Target, a sporulation protein from Macrococcus: MFKNLLSSIGFDDVAVDTRINQQTYHPDDTIEGLIELKGNVNHIEYIEVQLIERTENQDDTSDFSTFDTVLNKVHLTPETGQDIHFQLDEKRDIQSIDNQFFIMTHVSISNSIDAYDEDEIFFSQS

Starting binder: SRERDELLREIARFMQAKYGSLNRDSLRALVEDDPERFRAYLARLARVYDPGDRVIAALYRSFKKVYQEWLAARQ

Folding the sequences together gives this model.
């Protein structure tokens, strides 16, 4: 029932699943992964993968309890192949390795709601 | 969950009735037309947020992005 209602108003059913090569990294490690896309992939405009550091927002007037900082990102174009490889290998300025970290995959879809996938990762210094 | 299902049904029915669509453009229209409703939906999406729930993740992130763009444009 929900799928029929959502699709009737233009919500595309694109599924994104990002698989990251490790769950825990050293702060300077290259992060690698594969992106699997299912559904109507012909309407995808681009894909962006971001490494996010999430901190508690101390601003009591904010609408949000957390604050996200983008540490790295890559812009990818859709391919005719099944999986899309990415690397996040640029220098990153981590505020604290004790914060939460995520790999956020954003799939931009024309005339639809975009698709997202979020994968938690961790940093350790040894 | 019951809260998740009721929220999705409410958003879908409202957006269909008012805009005939649910996409980036209709979300941009909603935040201009009725920012209090937009914020209420965003807050409820945040409460039911589950990264393993593809539909909730798509809606929450799309609402958040539109809201942040709208806030930035108003500075």
């Amino acid at each position: 029932m929900f799928k029929n209602l959502l699709s009737s108003i233009g919500f595309d059913d694109v599924a994104v699943d990002t698989r990251i090569n490790q769950q825990t990294y050293h702060p300077d490690d290259t992060i690698e992964g594969l992106i699997e896309l299912k559904g109507n992939v012909n309407h995808i405009e681009y894909i962006e993968v971001q490494l996010i550091e999430r901190t508690e927002n101390q601003d009591d007037t904010s609408d949000f309890s957390t604050f996200d900082t983008v540490l790295n990102k890559v812009h990818l174009t859709p391919e005719t192949g099944q999986d899309i490889h990415f690397q996040l290998d640029e220098k990153r300025d981590i505020q604290s390795i004790d914060n939460q970290f995520f790999i956020m995959t954003h799939v931009s879809i024309s005339n639809s709601i975009d698709a997202y996938d979020e994968d938690e990762i961790f940093f350790s210094q040894s | 969950s019951r809260e998740r299902d009721e929220l999705l049904r409410e958003i879908a029915r409202f957006m269909q009735a008012k805009y005939g669509s649910l996409n980036r453009d209709s979300l941009r229209a909603l935040v201009e037309d009725d920012p209090e409703r937009f914020r209420a939906y965003l807050a409820r999406l945040a409460r039911v947020y589950d990264p393993g729930d593809r539909v909730i993740a798509a809606l929450y992130r799309s609402f958040k992005k539109v809201y942040q763009e709208w806030l930035a444009a108003r500075q």

All structures and binding effects described here are computed predictions, not measurements.

## Round 1: R61Y

Binder R61, in helix 4, lies against target M104 and Y116 and forms a salt bridge with E118, while sitting near the target's positively charged R54. Our calculations indicate that R61Y favors complex formation, and this variant becomes the working design.

Tyrosine keeps the packing and hydrogen-bonds to both target R54 and E118. The gain probably comes from removing a charge repulsion at this position while still offering a polar partner.

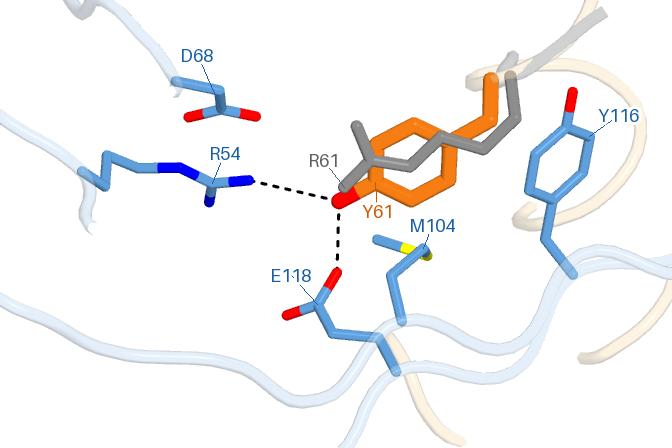
R61Y among target R54, M104, Y116 and E118, with the old side chain gray, the new one orange and target residues blue. In every panel, a dashed line is a polar contact in that particular model; the text counts only contacts that most of the models share.

## Round 2: L59G

Binder L59, in helix 4, rests against target I113. L59G is predicted to make the binder less potent than the working design, so leucine stays.

Glycine loses I113 and only grazes target F11. Removing the side chain likely leaves a hydrophobic gap, and glycine may also loosen the helix.

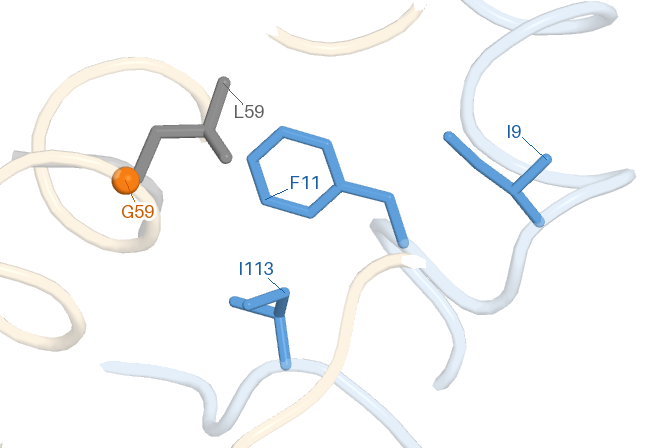
L59G beside target I9, F11 and I113.

## Round 3: L42F

Binder L42, in helix 3, makes only glancing contact with target F64. With L42F, predicted binding rises, and the substitution is carried forward.

Phenylalanine packs against target F64, with no contact changes elsewhere. The larger aromatic side chain appears to span a distance that leucine cannot quite cover.

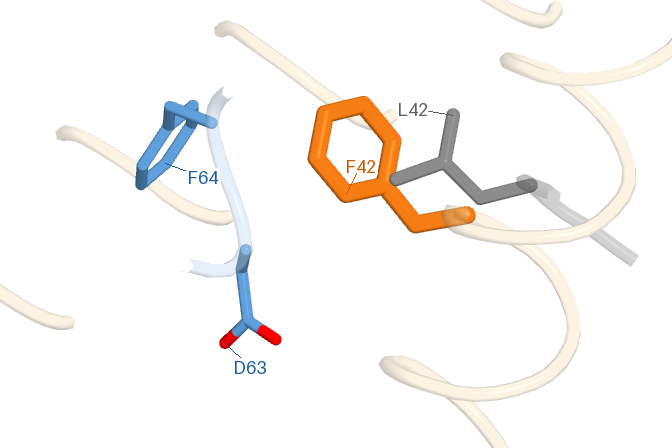
L42F beside target D63 and F64.

## Round 4: N23F

Binder N23, in the loop before helix 2, touches target S112. Given N23F, the model expects diminished binding, and asparagine is retained.

The ring contacts target N111 as well as S112, but binder L22 stops packing against target I113, and binder R24 against target D114. A bulky group on this polar stretch may displace its neighbors.

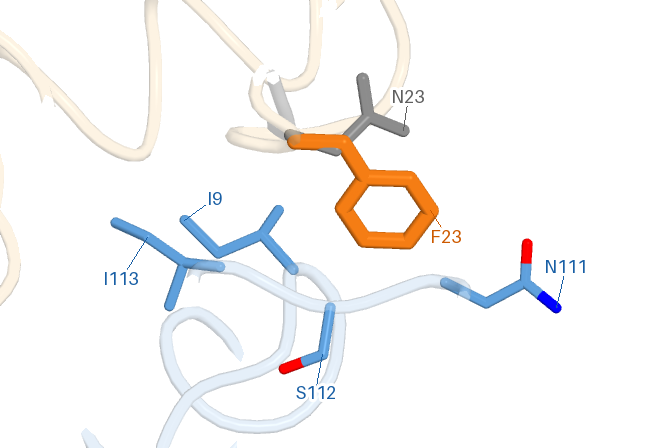
N23F near target N111, S112 and I113.

## Round 5: Y61W

Binder Y61 hydrogen-bonds to target R54 and E118 and lies against M104 and Y116. The predicted verdict on Y61W is a roughly equivalent binder, so the working design keeps tyrosine.

Tryptophan preserves the packing without the hydrogen bonds. This suggests that an uncharged aromatic side chain matters more here than those bonds do, although the larger ring may be compensating for their loss.

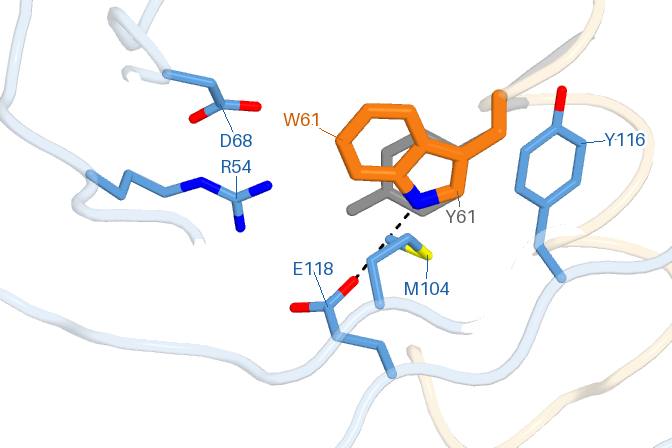
Y61W among target R54, M104, Y116 and E118.

## Round 6: L8I/R24K

Binder L8, in helix 1, touches target F2. Binder R24, in helix 2, forms salt bridges with target E45 and D114 and hydrogen-bonds to S108 and the I109 backbone. Our calculations indicate that L8I/R24K favors the complex, and both substitutions join the working design.

I8 still touches target F2. K24 gives up target E45 and S108, keeps D114 and I109, and adds a backbone-to-backbone hydrogen bond with S112. Binder S62 also gains a hydrogen bond to the target D114 backbone, and binder N23 reaches target N111. Lysine may let this target loop sit more snugly, but neither substitution can be credited alone.

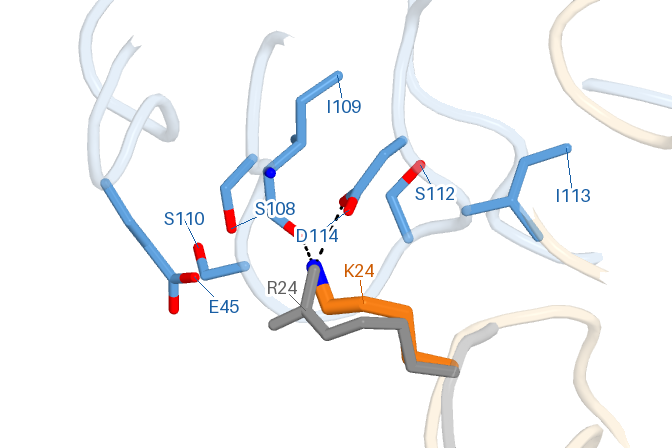
R24K with target E45, S108, I109, S112 and D114.

## Round 7: F42Q

Binder F42 sits against the ring of target F64. F42Q is expected to make the binder far less potent, and it is not adopted.

Glutamine finds no lasting target contact. Binder R39 and Y67 lose their polar links to target D63, and binder S62 loses its hydrogen bond to target D114. The aromatic contact may therefore steady more than its immediate surroundings.

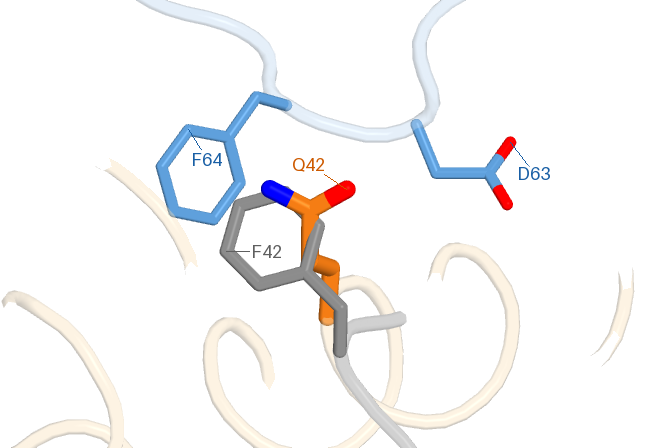
F42Q beside target D63 and F64.

## Round 8: R39N

Binder R39, in helix 3, forms a salt bridge with target D63. With R39N, predicted binding drops sharply, so arginine stays.

The shorter, neutral asparagine has no stable partner on the target. Binder Y67 also lets go of target D63, and binder K64 of target F64. The salt bridge probably helps hold this target loop against helices 3 and 4.

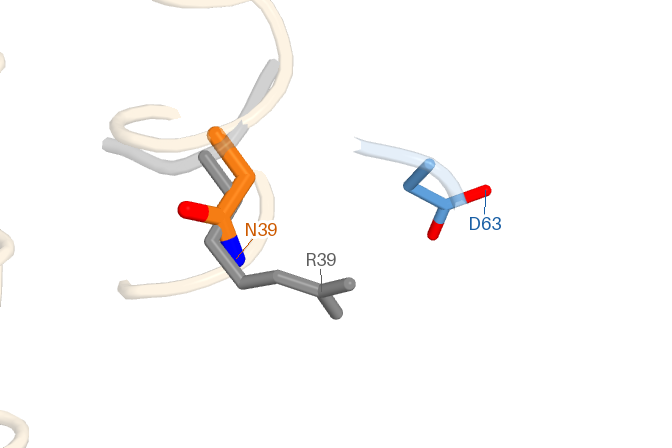
R39N with target D63.

## Round 9: F42K/S62Y

Binder F42 contacts target F64, while binder S62, in helix 4, touches target I113 and hydrogen-bonds to the D114 backbone. Given F42K/S62Y, the model expects greatly diminished binding, and neither substitution is kept.

K42 makes no persistent contact. Y62 keeps serine's interactions and adds packing with target D114 and Y116, but the binder shifts, and its Q16, L22 and N23 lose target I9, I113 and N111, respectively. Losing F42 could suffice to explain the result, as round 7 suggests, so tyrosine's share is unknown.

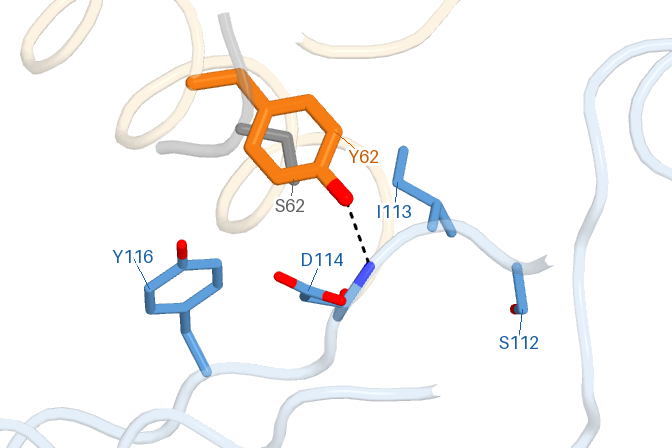
S62Y beside target I113, D114 and Y116.

## Round 10: L71W

Binder L71, late in helix 4, also meets target F64. The computed verdict on L71W is an impaired binder, and leucine remains.

Tryptophan still contacts target F64, while binder Q16 loses target I9 elsewhere in the interface. Extra bulk might nudge the binder, but the contacts offer no clear explanation.

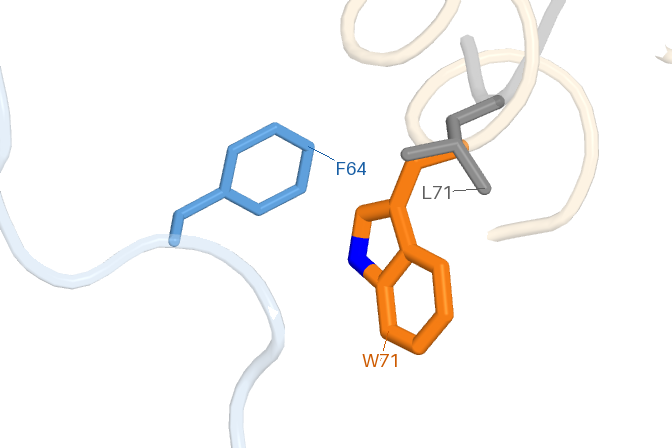
L71W beside target F64.

## Round 11: I8V/S62W

Binder I8 touches target F2, and binder S62 engages target I113 and the D114 backbone. Our calculations indicate that I8V/S62W strongly disfavors complex formation, and the pair is set aside.

The binder cannot be placed reliably on the target, so there are no new contacts to interpret. Crowding by tryptophan is plausible, particularly after the shift in round 9, but a cost from the shorter valine cannot be excluded.

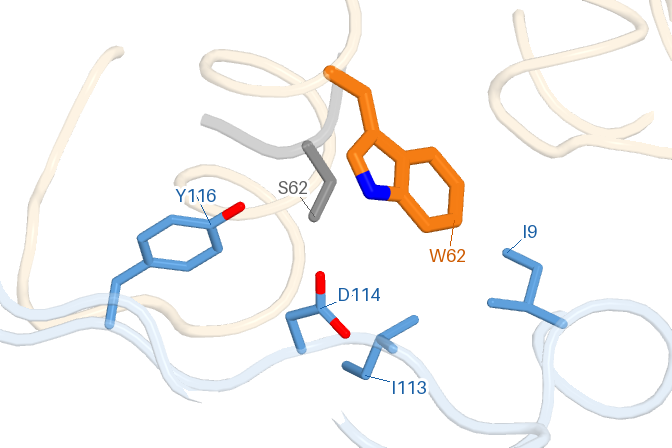
S62W with target I9, I113, D114 and Y116.

## Round 12: K24R/R54Y

Binder K24 pairs with target D114 and hydrogen-bonds to the backbones of I109 and S112. The binder's own R54, in helix 4, touches target A15. K24R/R54Y is predicted to render the binder less potent, leaving the working design unchanged.

R24 regains target E45 and S108 but loses the S112 bond, and binder S62 loses its bond to target D114. Y54 leaves target A15 to pack and hydrogen-bond with D12. The reversal of round 6's backbone bonds may matter, though either substitution could be responsible.

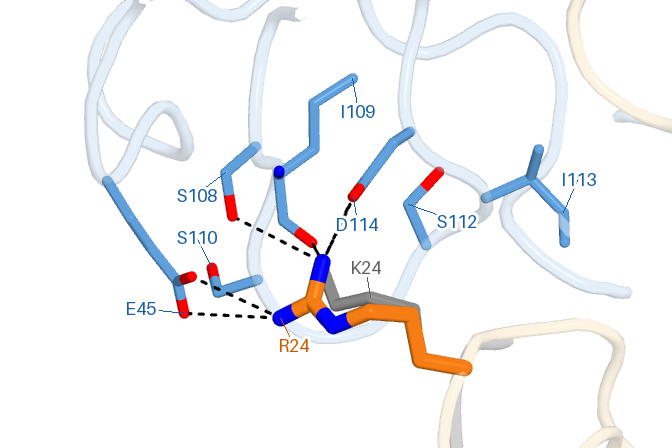
K24R with target E45, S108, I109, S112 and D114.

## Round 13: L22M/Y67A

Binder loop residue L22 lies against target I9 and I113, and its backbone hydrogen-bonds to that of I9. Binder Y67, in helix 4, packs with target D63 and F64 and hydrogen-bonds to D63. With L22M/Y67A, predicted binding drops steeply, and both original residues stay.

M22 touches target I9 and F11 but loses I113 and the backbone bond. A67 retains only target F64, and binder S62 loses its bond to target D114. Separate patches appear to weaken together, so the cost cannot be apportioned.

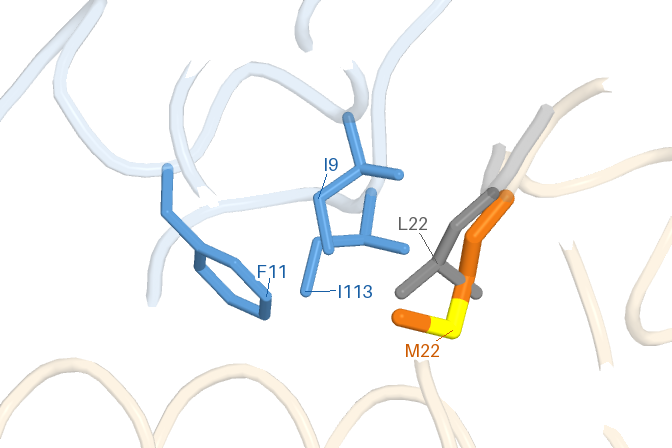
L22M beside target I9, F11 and I113.

## Round 14: K65R

Binder K65, in helix 4, leans on target H106. Given K65R, the model expects essentially unaltered binding, and lysine is retained.

Arginine makes the same contact, suggesting that either long, basic side chain serves here.

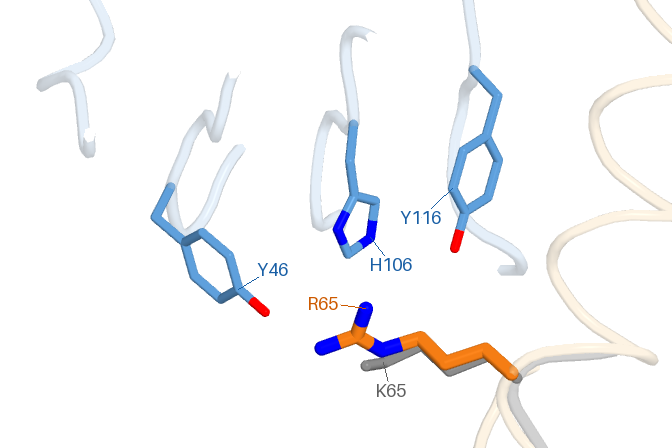
K65R near target Y46, H106 and Y116.

## Round 15: K24R/F42L

Binder K24 engages target I109, S112 and D114, and binder F42 meets target F64. K24R/F42L restores the starting residue at both positions. The predicted verdict is an impaired binder, so K24 and F42 stay.

R24 again trades the target S112 backbone bond for E45 and S108, while L42 has no consistent target contact. Round 3 suggests that losing phenylalanine contributes, which leaves arginine's own effect unresolved.

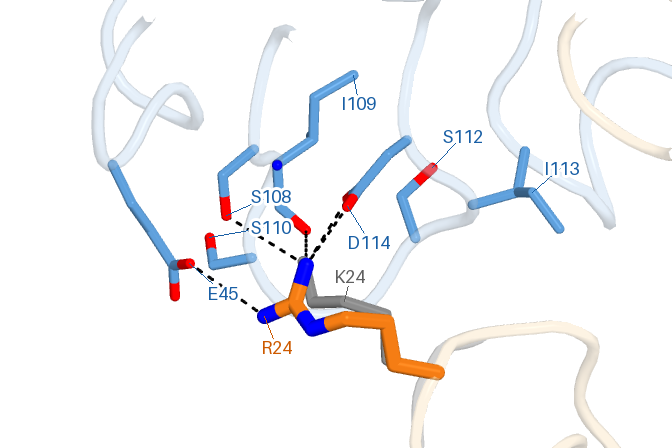
K24R among target E45, S108, I109, S112 and D114.

## Round 16: R13L

Binder R13, in helix 1, only brushes target L5. Our calculations indicate that R13L is about neutral toward complex formation, and it is not carried forward.

Leucine packs against target L5, but binder V55 loses target L6. The gain and the loss may cancel.

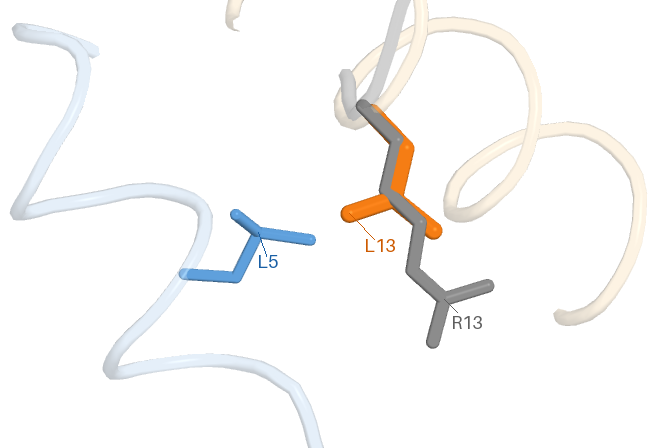
R13L beside target L5.

## The resulting design

The best design overall carries L8I/R24K/L42F/R61Y. It is predicted to bind far better than the starting binder, and its interface is modelled with confidence.

Final sequence: SRERDELIREIARFMQAKYGSLNKDSLRALVEDDPERFRAYFARLARVYDPGDRVIAALYYSFKKVYQEWLAARQ

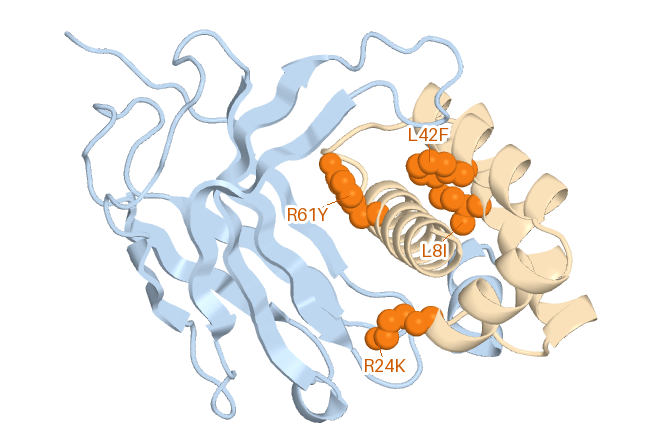
The final complex, with the target pale blue, the binder pale orange and the L8I/R24K/L42F/R61Y side chains as orange spheres.

## What this target wants

The predictions favor a firm hold on target D63 and F64. That means phenylalanine at binder position 42, in preference to leucine or a polar residue, and arginine at 39 to reach D63. Binder Y67 and L71 complete this patch, with leucine preferred over tryptophan at 71.

Against target M104 and Y116, the predictions favor an uncharged aromatic at binder position 61. Tyrosine and tryptophan both serve, whereas arginine brings a like charge close to target R54.

Around target I9 and the I109 to D114 stretch, the favored design combines hydrophobic packing from binder L22 and L59 with hydrogen bonds to the target backbone from binder L22, K24 and S62. Leucine at 22, lysine at 24 and a small residue at 62 are reasonable defaults, although, like I8 and Y67, they are supported only by paired substitutions. The predictions argue against glycine at 59 and phenylalanine at 23.

Binder positions 13 and 65 tolerate the substitutions tried without predicted benefit. Overall, the predictions favor added bulk where it closes a gap, as at 42, and discourage it where existing contacts give way, as at 23 and 71.